Q: The target is the periplasmic divalent cation tolerance protein CutA from Verrucomicrobiota, with the sequence MKPLLILITVSSEEEGARLASALLEARAASCVNLLPAIRSFYWWQGKREEAAEVLLLVKSAQEQWEKLETVVRRQHSYECPEIVAFSPERVEGRYLAWWEGELGAFSLES

The starting nanobody, numbered sequentially along its chain, is DVQLQESGGGSVQAGGSLTLSCTASGLDDSVYRLGWYRQAPGKERELIATIIGEDVTEYKDSVQGRFIITRDNTGDNTKSTVTLQMNRLKPEDTAVYYCNTLDFITGEQTWGQGTRVTVSS

Computed backbone of the complex, before any changes:
């Protein structure tokens, strides 16, 4: 498994919670942290914009990327949502074992 | 309300092929996993193949490379046909096969009635 940390920005806590639940149900994420009340500053269509938004930090994996992207695109209110992935340099071993064990449609097979 | 209807079960000799179909209706704007479970005699029901959207698939190791799940993209957003092409069938594949949906937003599952597949040696 190649772990990924993924940043996703949404417009509200309600949207964030709904998306987090969908990612967990899909086994596309082991964990989703929701950081409420961020302030975003950006350029859009030639104008400087500011918005109150919510940031999701998603613990996932490269193997889950297509599934995760499909779920996010079908649920996200933005036409061009922020979905940015990073590979962690290191993850503590017991945490990584748990992280890996929660991913994929067949993760709970015995 | 999602409704599922399966078809295509039957009897076949080992090494043969069968195609199962499932028509799902009543789908709304949610995100659904469509898939197939099977239950062999005396065993628990097990997930074997899934599809999300048009082409994101996952397979249980025991069927990988032999079974192919596909989804029909024809017109009506409230309906979908999911197909399981089963090749190189083995006696161990004998089971009742169930079509299933999982709604990722609500966590709700819907089940078909099941279609029996018998593989004789």
């Amino acid at each position: 498994m190649k772990p990924l940390l993924i940043l996703i920005t949404v417009s509200s806590e309600e949207e964030g919670a709904r998306l987090a639940s969908a990612l967990l149900e899909a086994r596309a994420a082991s964990c989703v942290n929701l950081l409420p009340a961020i302030r975003s500053f950006y350029w859009w269509q030639g104008k400087r914009e500011e918005a109150a938004e919510v940031l999701l930090l998603v613990k996932s994996a490269q193997e889950q990327w297509e599934k995760l992207e499909t779920v996010v695109r079908r649920q996200h209110s933005y036409e061009c949502p922020e979905i940015v992935a990073f590979s962690p340099e290191r993850v503590e071993g017991r945490y990584l074992a748990w992280w890996e064990g929660e991913l994929g449609a067949f993760s709970l097979e015995s | 309300d999602v409704q599922l209807q399966e078809s295509g079960g039957g009897s076949v000799q080992a090494g043969g092929s069968l195609t199962l179909s499932c028509t799902a209706s009543g789908l709304d704007d949610s995100v659904y996993r469509l898939g197939w479970y099977r239950q062999a005699p005396g065993k628990e029901r097990e997930l074997i193949a899934t599809i999300i959207g048009e082409d994101v698939t996952e397979y249980k190791d025991s069927v990988q490379g032999r079974f192919i799940i596909t989804r029909d993209n024809t017109g009506d957003n409230t309906k979908s046909t999911v197909t399981l092409q089963m090749n190189r069938l083995k006696p161990e594949d004998t089971a009742v096969y169930y079509c299933n949906t999982l709604d990722f937003i609500t966590g709700e599952q819907t089940w078909g009635q099941g279609t029996r597949v018998t593989v004789s040696s």

A: The structures and binding effects described here all come from computation, not measurement.

Q: Rate L102R, in the binder's CDR3, as a change to binding.

A: Harmful, by prediction. Leucine only grazes the target's E25, while arginine forms a salt bridge with it. Binder Y32 also gains packing against target R74, but binder V31 loses target R74 and Q75, and binder E58 loses target F106. The new charge pair apparently does not repay the disturbance.

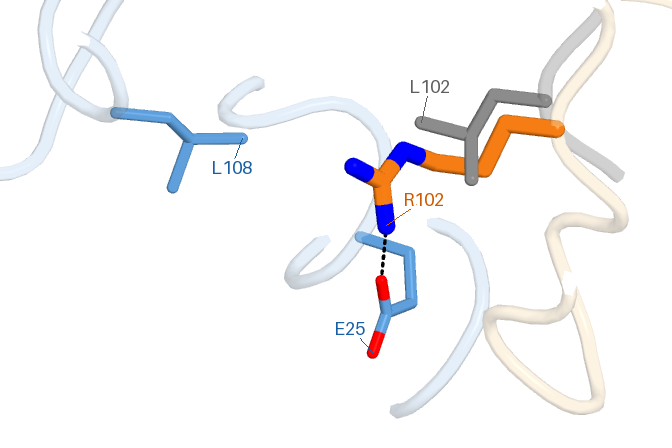
L102R beside target E25 and L108, with the old side chain gray, the new one orange and target residues blue. The close-ups each come from a single predicted structure, whose polar contacts are dashed; some don't hold up in repeat predictions, and the text doesn't count them.

Q: What does V31I, in CDR1, do to the strength of the complex?

A: Nothing notable is predicted. Valine rests against the target's R74 and Q75, and the longer isoleucine reaches its V71 too, while binder E58 slips off target F106. The starting design remains the parent sequence.

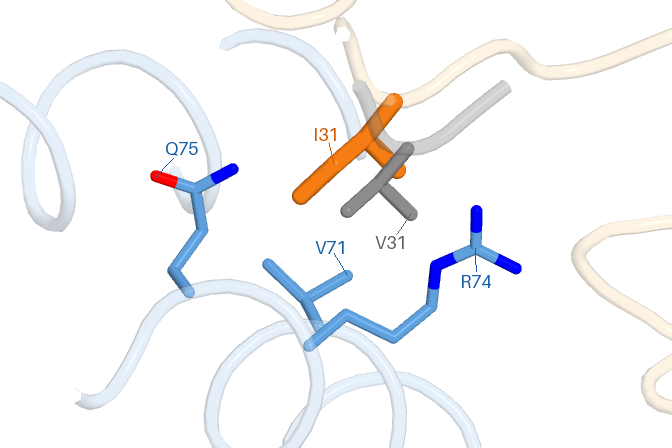
V31I with target V71, R74 and Q75.

Q: Consider E58T, in CDR2. Does it raise, lower or preserve binding?

A: It lowers predicted binding sharply. Glutamate forms a salt bridge with target K67, hydrogen-bonds to the backbone of target A105, and lies against that residue and neighboring F106. With threonine, no reliable bound arrangement emerges. A short, neutral side chain probably cannot link the target's helix and loop in the same way.

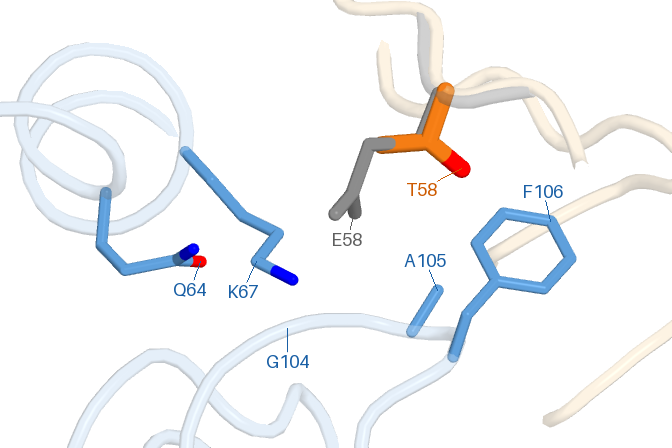
E58T overlaid on the parent's pose, with target Q64, K67, G104, A105 and F106.

Q: Is binding better after V31S, or not?

A: Not better; it is predicted to be about unchanged. Serine trades valine's packing on target R74 and Q75 for a light touch on target V71 and Q75. Binder I105 loses target Q75, and binder D55 comes near the similarly charged target E66. Valine's packing therefore seems dispensable.

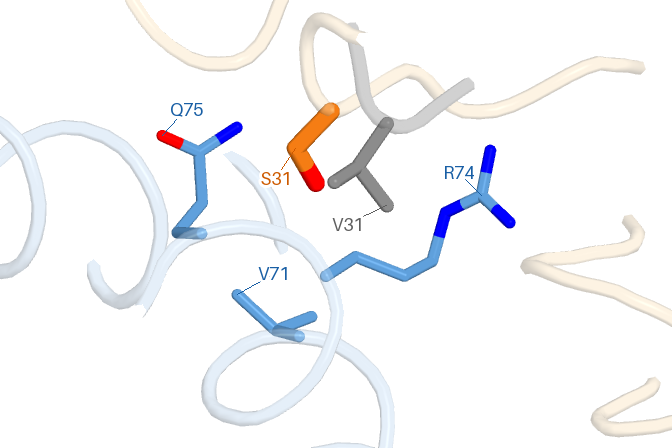
V31S with target V71, R74 and Q75.

Q: How would you rate G107A, in CDR3?

A: Beneficial, the prediction says. Glycine hardly meets target E25, whereas alanine's methyl group sits against it, and binder L102 now packs there too. Glutamate's carbon stem offers a surface for nonpolar groups, and alanine may also steady the loop. This candidate becomes the parent sequence.

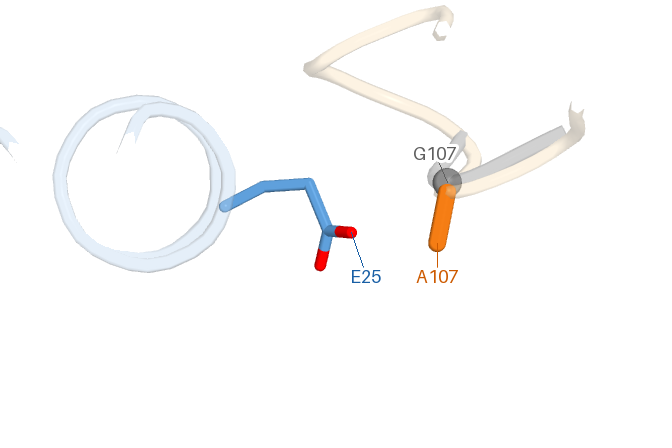
G107A with target E25.

Q: What does V31Q do to the complex?

A: It weakens it, as modelled. Glutamine replaces valine's packing on target R74 and Q75 with a hydrogen bond to that Q75. Meanwhile, binder L102, F104 and I105 lose their hold on target E25, V71 and Q75, respectively. Since serine is tolerated, the likely trouble is a long polar side chain unsettling CDR3, more than polarity itself.

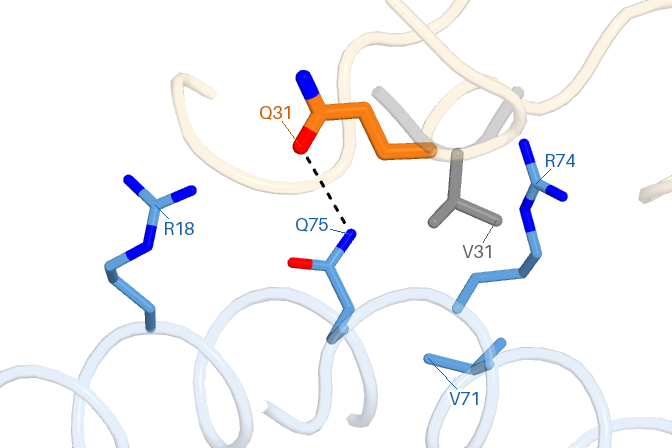
V31Q with target R18, V71, R74 and Q75.

Q: Consider Y59V in CDR2 together with F104L in CDR3. Do they raise, lower or preserve binding?

A: They raise predicted binding. Binder position 59 only brushes target F106 with either residue. Leucine at 104 keeps phenylalanine's contacts with target A22, E25 and A26 but gives up target V71, and binder E58 gains packing against target K67. Leucine may fit this alanine-rich helical surface more easily, but neither mutation is tested alone, so neither can take the credit. Both join G107A in the parent sequence.

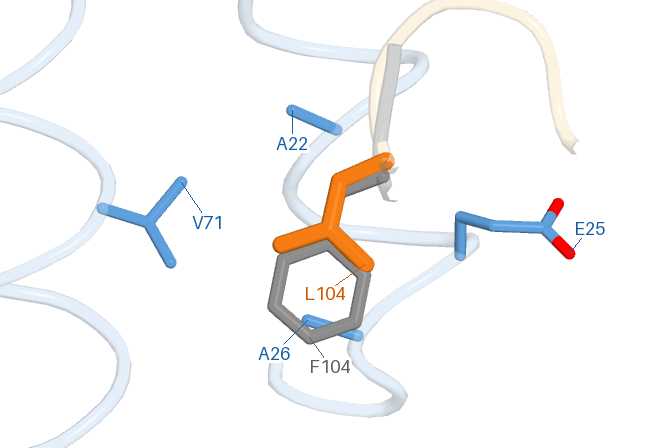
F104L with target A22, E25, A26 and V71.

Q: Is binding better after S30Q, in CDR1?

A: No, it is expected to stay about the same. Serine and glutamine both merely skim target Q75, so the added length finds no new partner. The parent sequence stays.

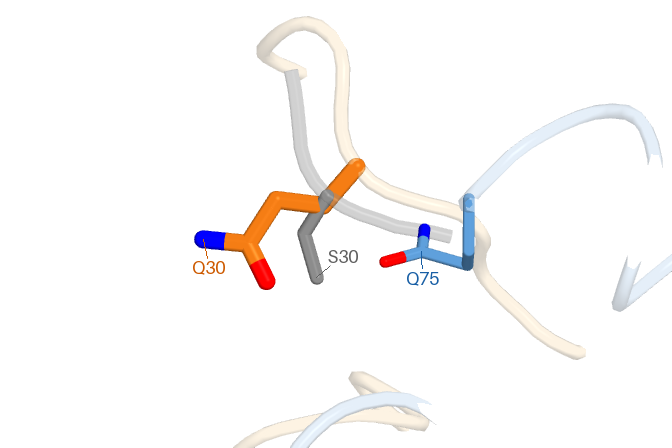
S30Q with target Q75.

Q: Rate G53Y, in CDR2.

A: Neutral, most likely, going by the prediction. Glycine scarcely reaches target T70 and R74. Tyrosine packs against both and against target V71, and hydrogen-bonds to target Q75. Binder E54 gains a salt bridge to target R74, binder D29 and L104 gain backbone hydrogen bonds with target R18 and A22, and binder D55 leaves target E66's like charge. However, binder V31 loses target R74 and binder V56 loses target E66. The contacts do not explain why so many gains bring no benefit, and the mutation is not kept.

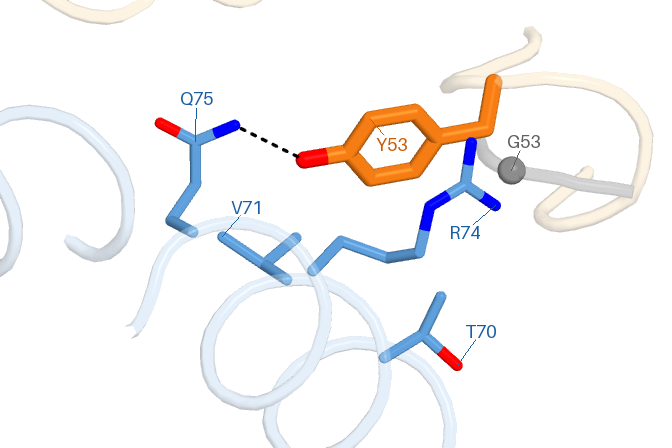
G53Y with target T70, V71, R74 and Q75.

Q: What do L102R and L104F together do to the strength of the complex?

A: They weaken it greatly in the prediction. Arginine exchanges leucine's packing on target E25 for a salt bridge, while phenylalanine covers the same target A22, E25 and A26 as the leucine it replaces. Binder Y32 again meets target R74, binder V31 again loses target R74 and Q75, and binder I105 loses that Q75 too. The pattern echoes L102R alone and suggests arginine contributes, though phenylalanine's share is unknown.

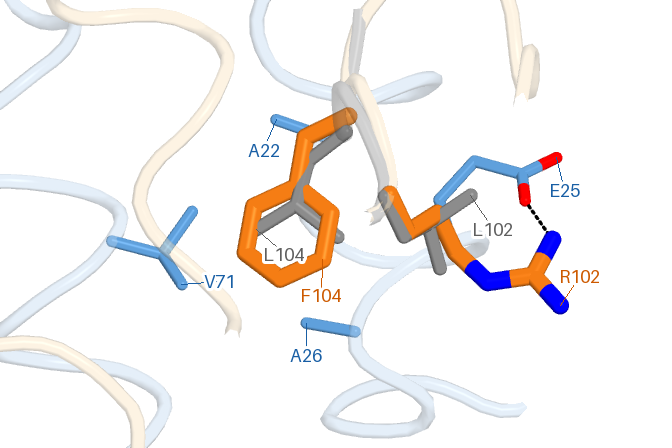
L104F and L102R with target A22, E25, A26 and V71.

Q: Consider E58Y. Does it raise, lower or preserve binding?

A: It lowers it steeply, as computed. Glutamate pairs with target K67, packs against it and target A105, and bonds to the latter's backbone; the tyrosine candidate has no dependable placement. With both a small and a large neutral replacement faring badly, the carboxylate and its reach appear to be what matters.

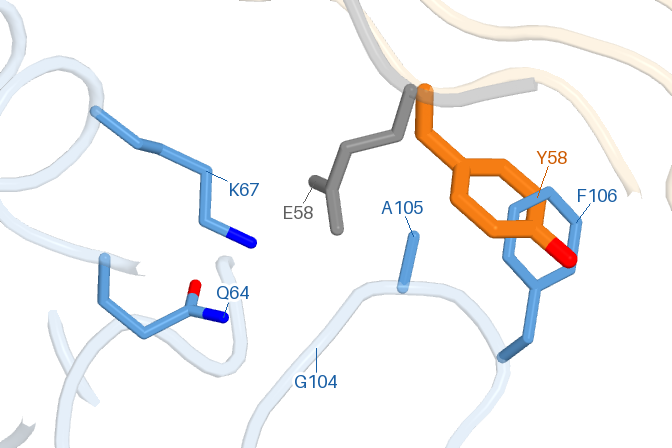
E58Y overlaid on the parent's pose, with target Q64, K67, G104, A105 and F106.

Q: Is binding better after D103G, in CDR3, or not?

A: Not better; it is predicted to be far worse. The aspartate has no consistent contact with the target, yet with glycine the binding arrangement becomes uncertain. Direct contacts cannot explain this. Aspartate may help shape the loop that presents binder L102, L104 and I105, and glycine may leave it too flexible.

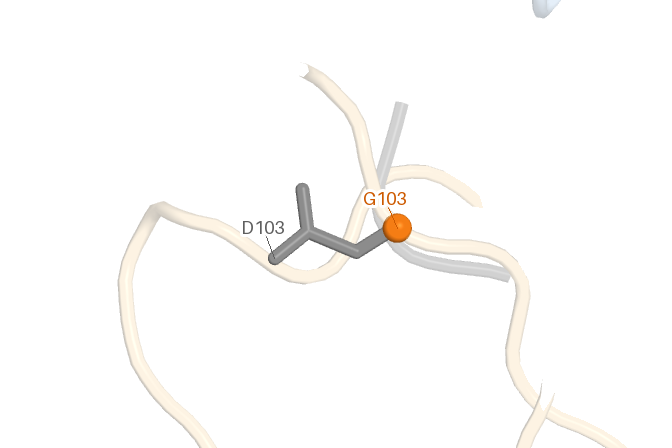
D103G overlaid on the parent's pose, with no target residue close enough to draw.

Q: How does G53R rate?

A: Very harmful, by prediction. Glycine lies just within reach of target T70 and R74, and the arginine candidate cannot be placed on the target with confidence. Tyrosine is accommodated here, so bulk alone is an unlikely cause. Positive charge near the target's K67 and R74 is a more plausible one.

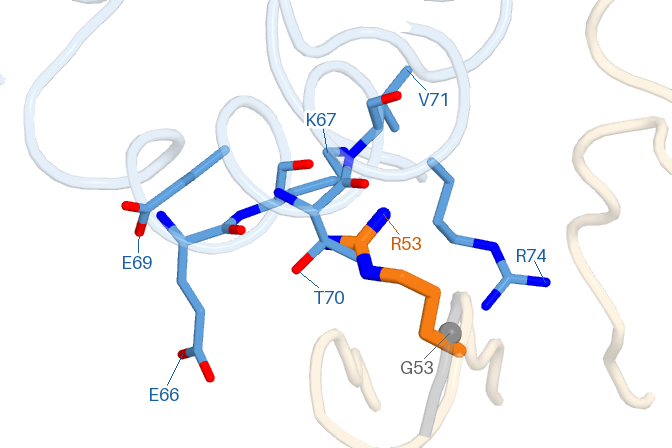
G53R overlaid on the parent's pose, with target E66, K67, E69, T70, V71 and R74.

Q: What do I105L and A107N, both in CDR3, do to the complex?

A: They are expected to weaken it. Isoleucine lies against target R18 and Q75, but leucine keeps only Q75. Asparagine still packs against target E25, as alanine does, and binder D55 moves away from target E66's like charge. Losing target R18 may matter, as may a larger polar group at binder 107; the pair cannot be separated.

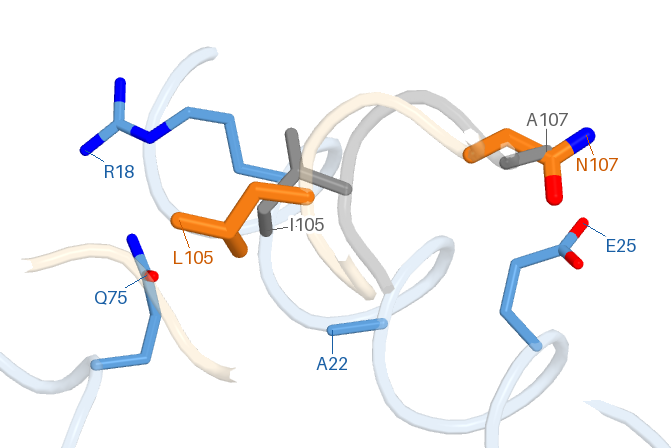
I105L and A107N with target R18, A22, E25 and Q75.

Q: Consider D29N in CDR1 with L104M in CDR3. Is binding raised, lowered or preserved?

A: Greatly lowered, in the model. Aspartate's faint touch on target Q75 fades with asparagine. Methionine retains leucine's packing on target A22, E25 and A26 and adds a backbone-to-backbone hydrogen bond with that A22, while binder I105 loses target Q75. These modest shifts do not account for so large a drop, and either mutation could be responsible.

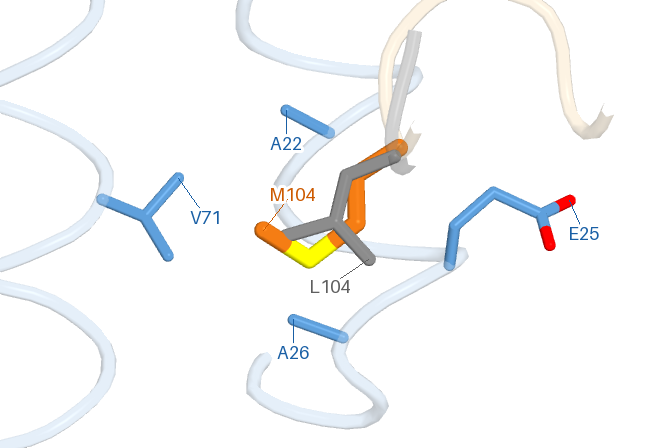
L104M with target A22, E25, A26 and V71.

Q: Is binding better after V56L, in CDR2, or not?

A: No, it is predicted to be worse. Both side chains rest on target E66, K67 and T70, but with leucine, binder E58 no longer packs against that K67. The longer side chain may crowd this important pairing.

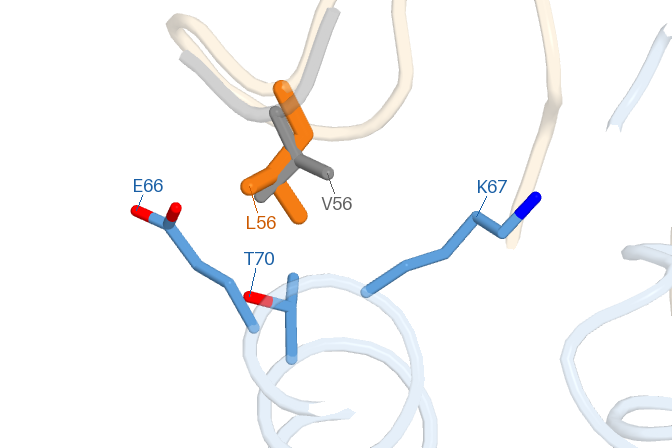
V56L with target E66, K67 and T70.

Q: Which design comes out best overall?

A: The one carrying Y59V, F104L and G107A. Its predicted binding is far better than the starting design's, with moderate confidence in the modelled interface. Its sequence is DVQLQESGGGSVQAGGSLTLSCTASGLDDSVYRLGWYRQAPGKERELIATIIGEDVTEVKDSVQGRFIITRDNTGDNTKSTVTLQMNRLKPEDTAVYYCNTLDLITAEQTWGQGTRVTVSS

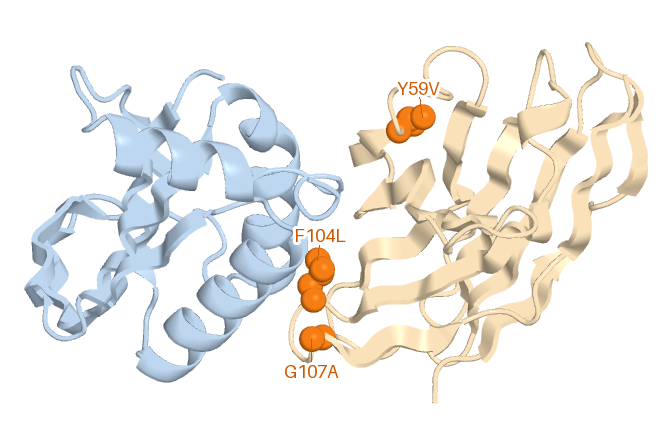
The whole final complex, with the target pale blue, the binder pale orange and side chains that differ from the start as orange spheres.

Q: What does this target want from a binder?

A: The predictions favor glutamate at binder 58, linking target K67 to the backbone of target A105, with a compact valine at binder 56 nearby. Binder I52 also rests on target K67, binder L47 and K60 cover target F106, and that lysine pairs with target E109, though these positions are never varied.

In CDR3 they favor aliphatic side chains: binder L102 and A107 against target E25, binder L104 across target A22, E25 and A26, and binder I105 against target R18 and Q75. The support for leucine at 104 and isoleucine at 105 comes only from paired mutations. Binder D103 is worth keeping despite lacking a steady contact.

Binder 30 accepts serine or glutamine, 31 accepts valine, isoleucine or serine, and 53 accepts glycine or tyrosine. The predictions disfavor arginine at binder 53 or 102, glutamine at 31, leucine at 56, threonine or tyrosine at 58, and glycine at 103. A new salt bridge or hydrogen bond is a poor bargain here when it disturbs the surrounding packing.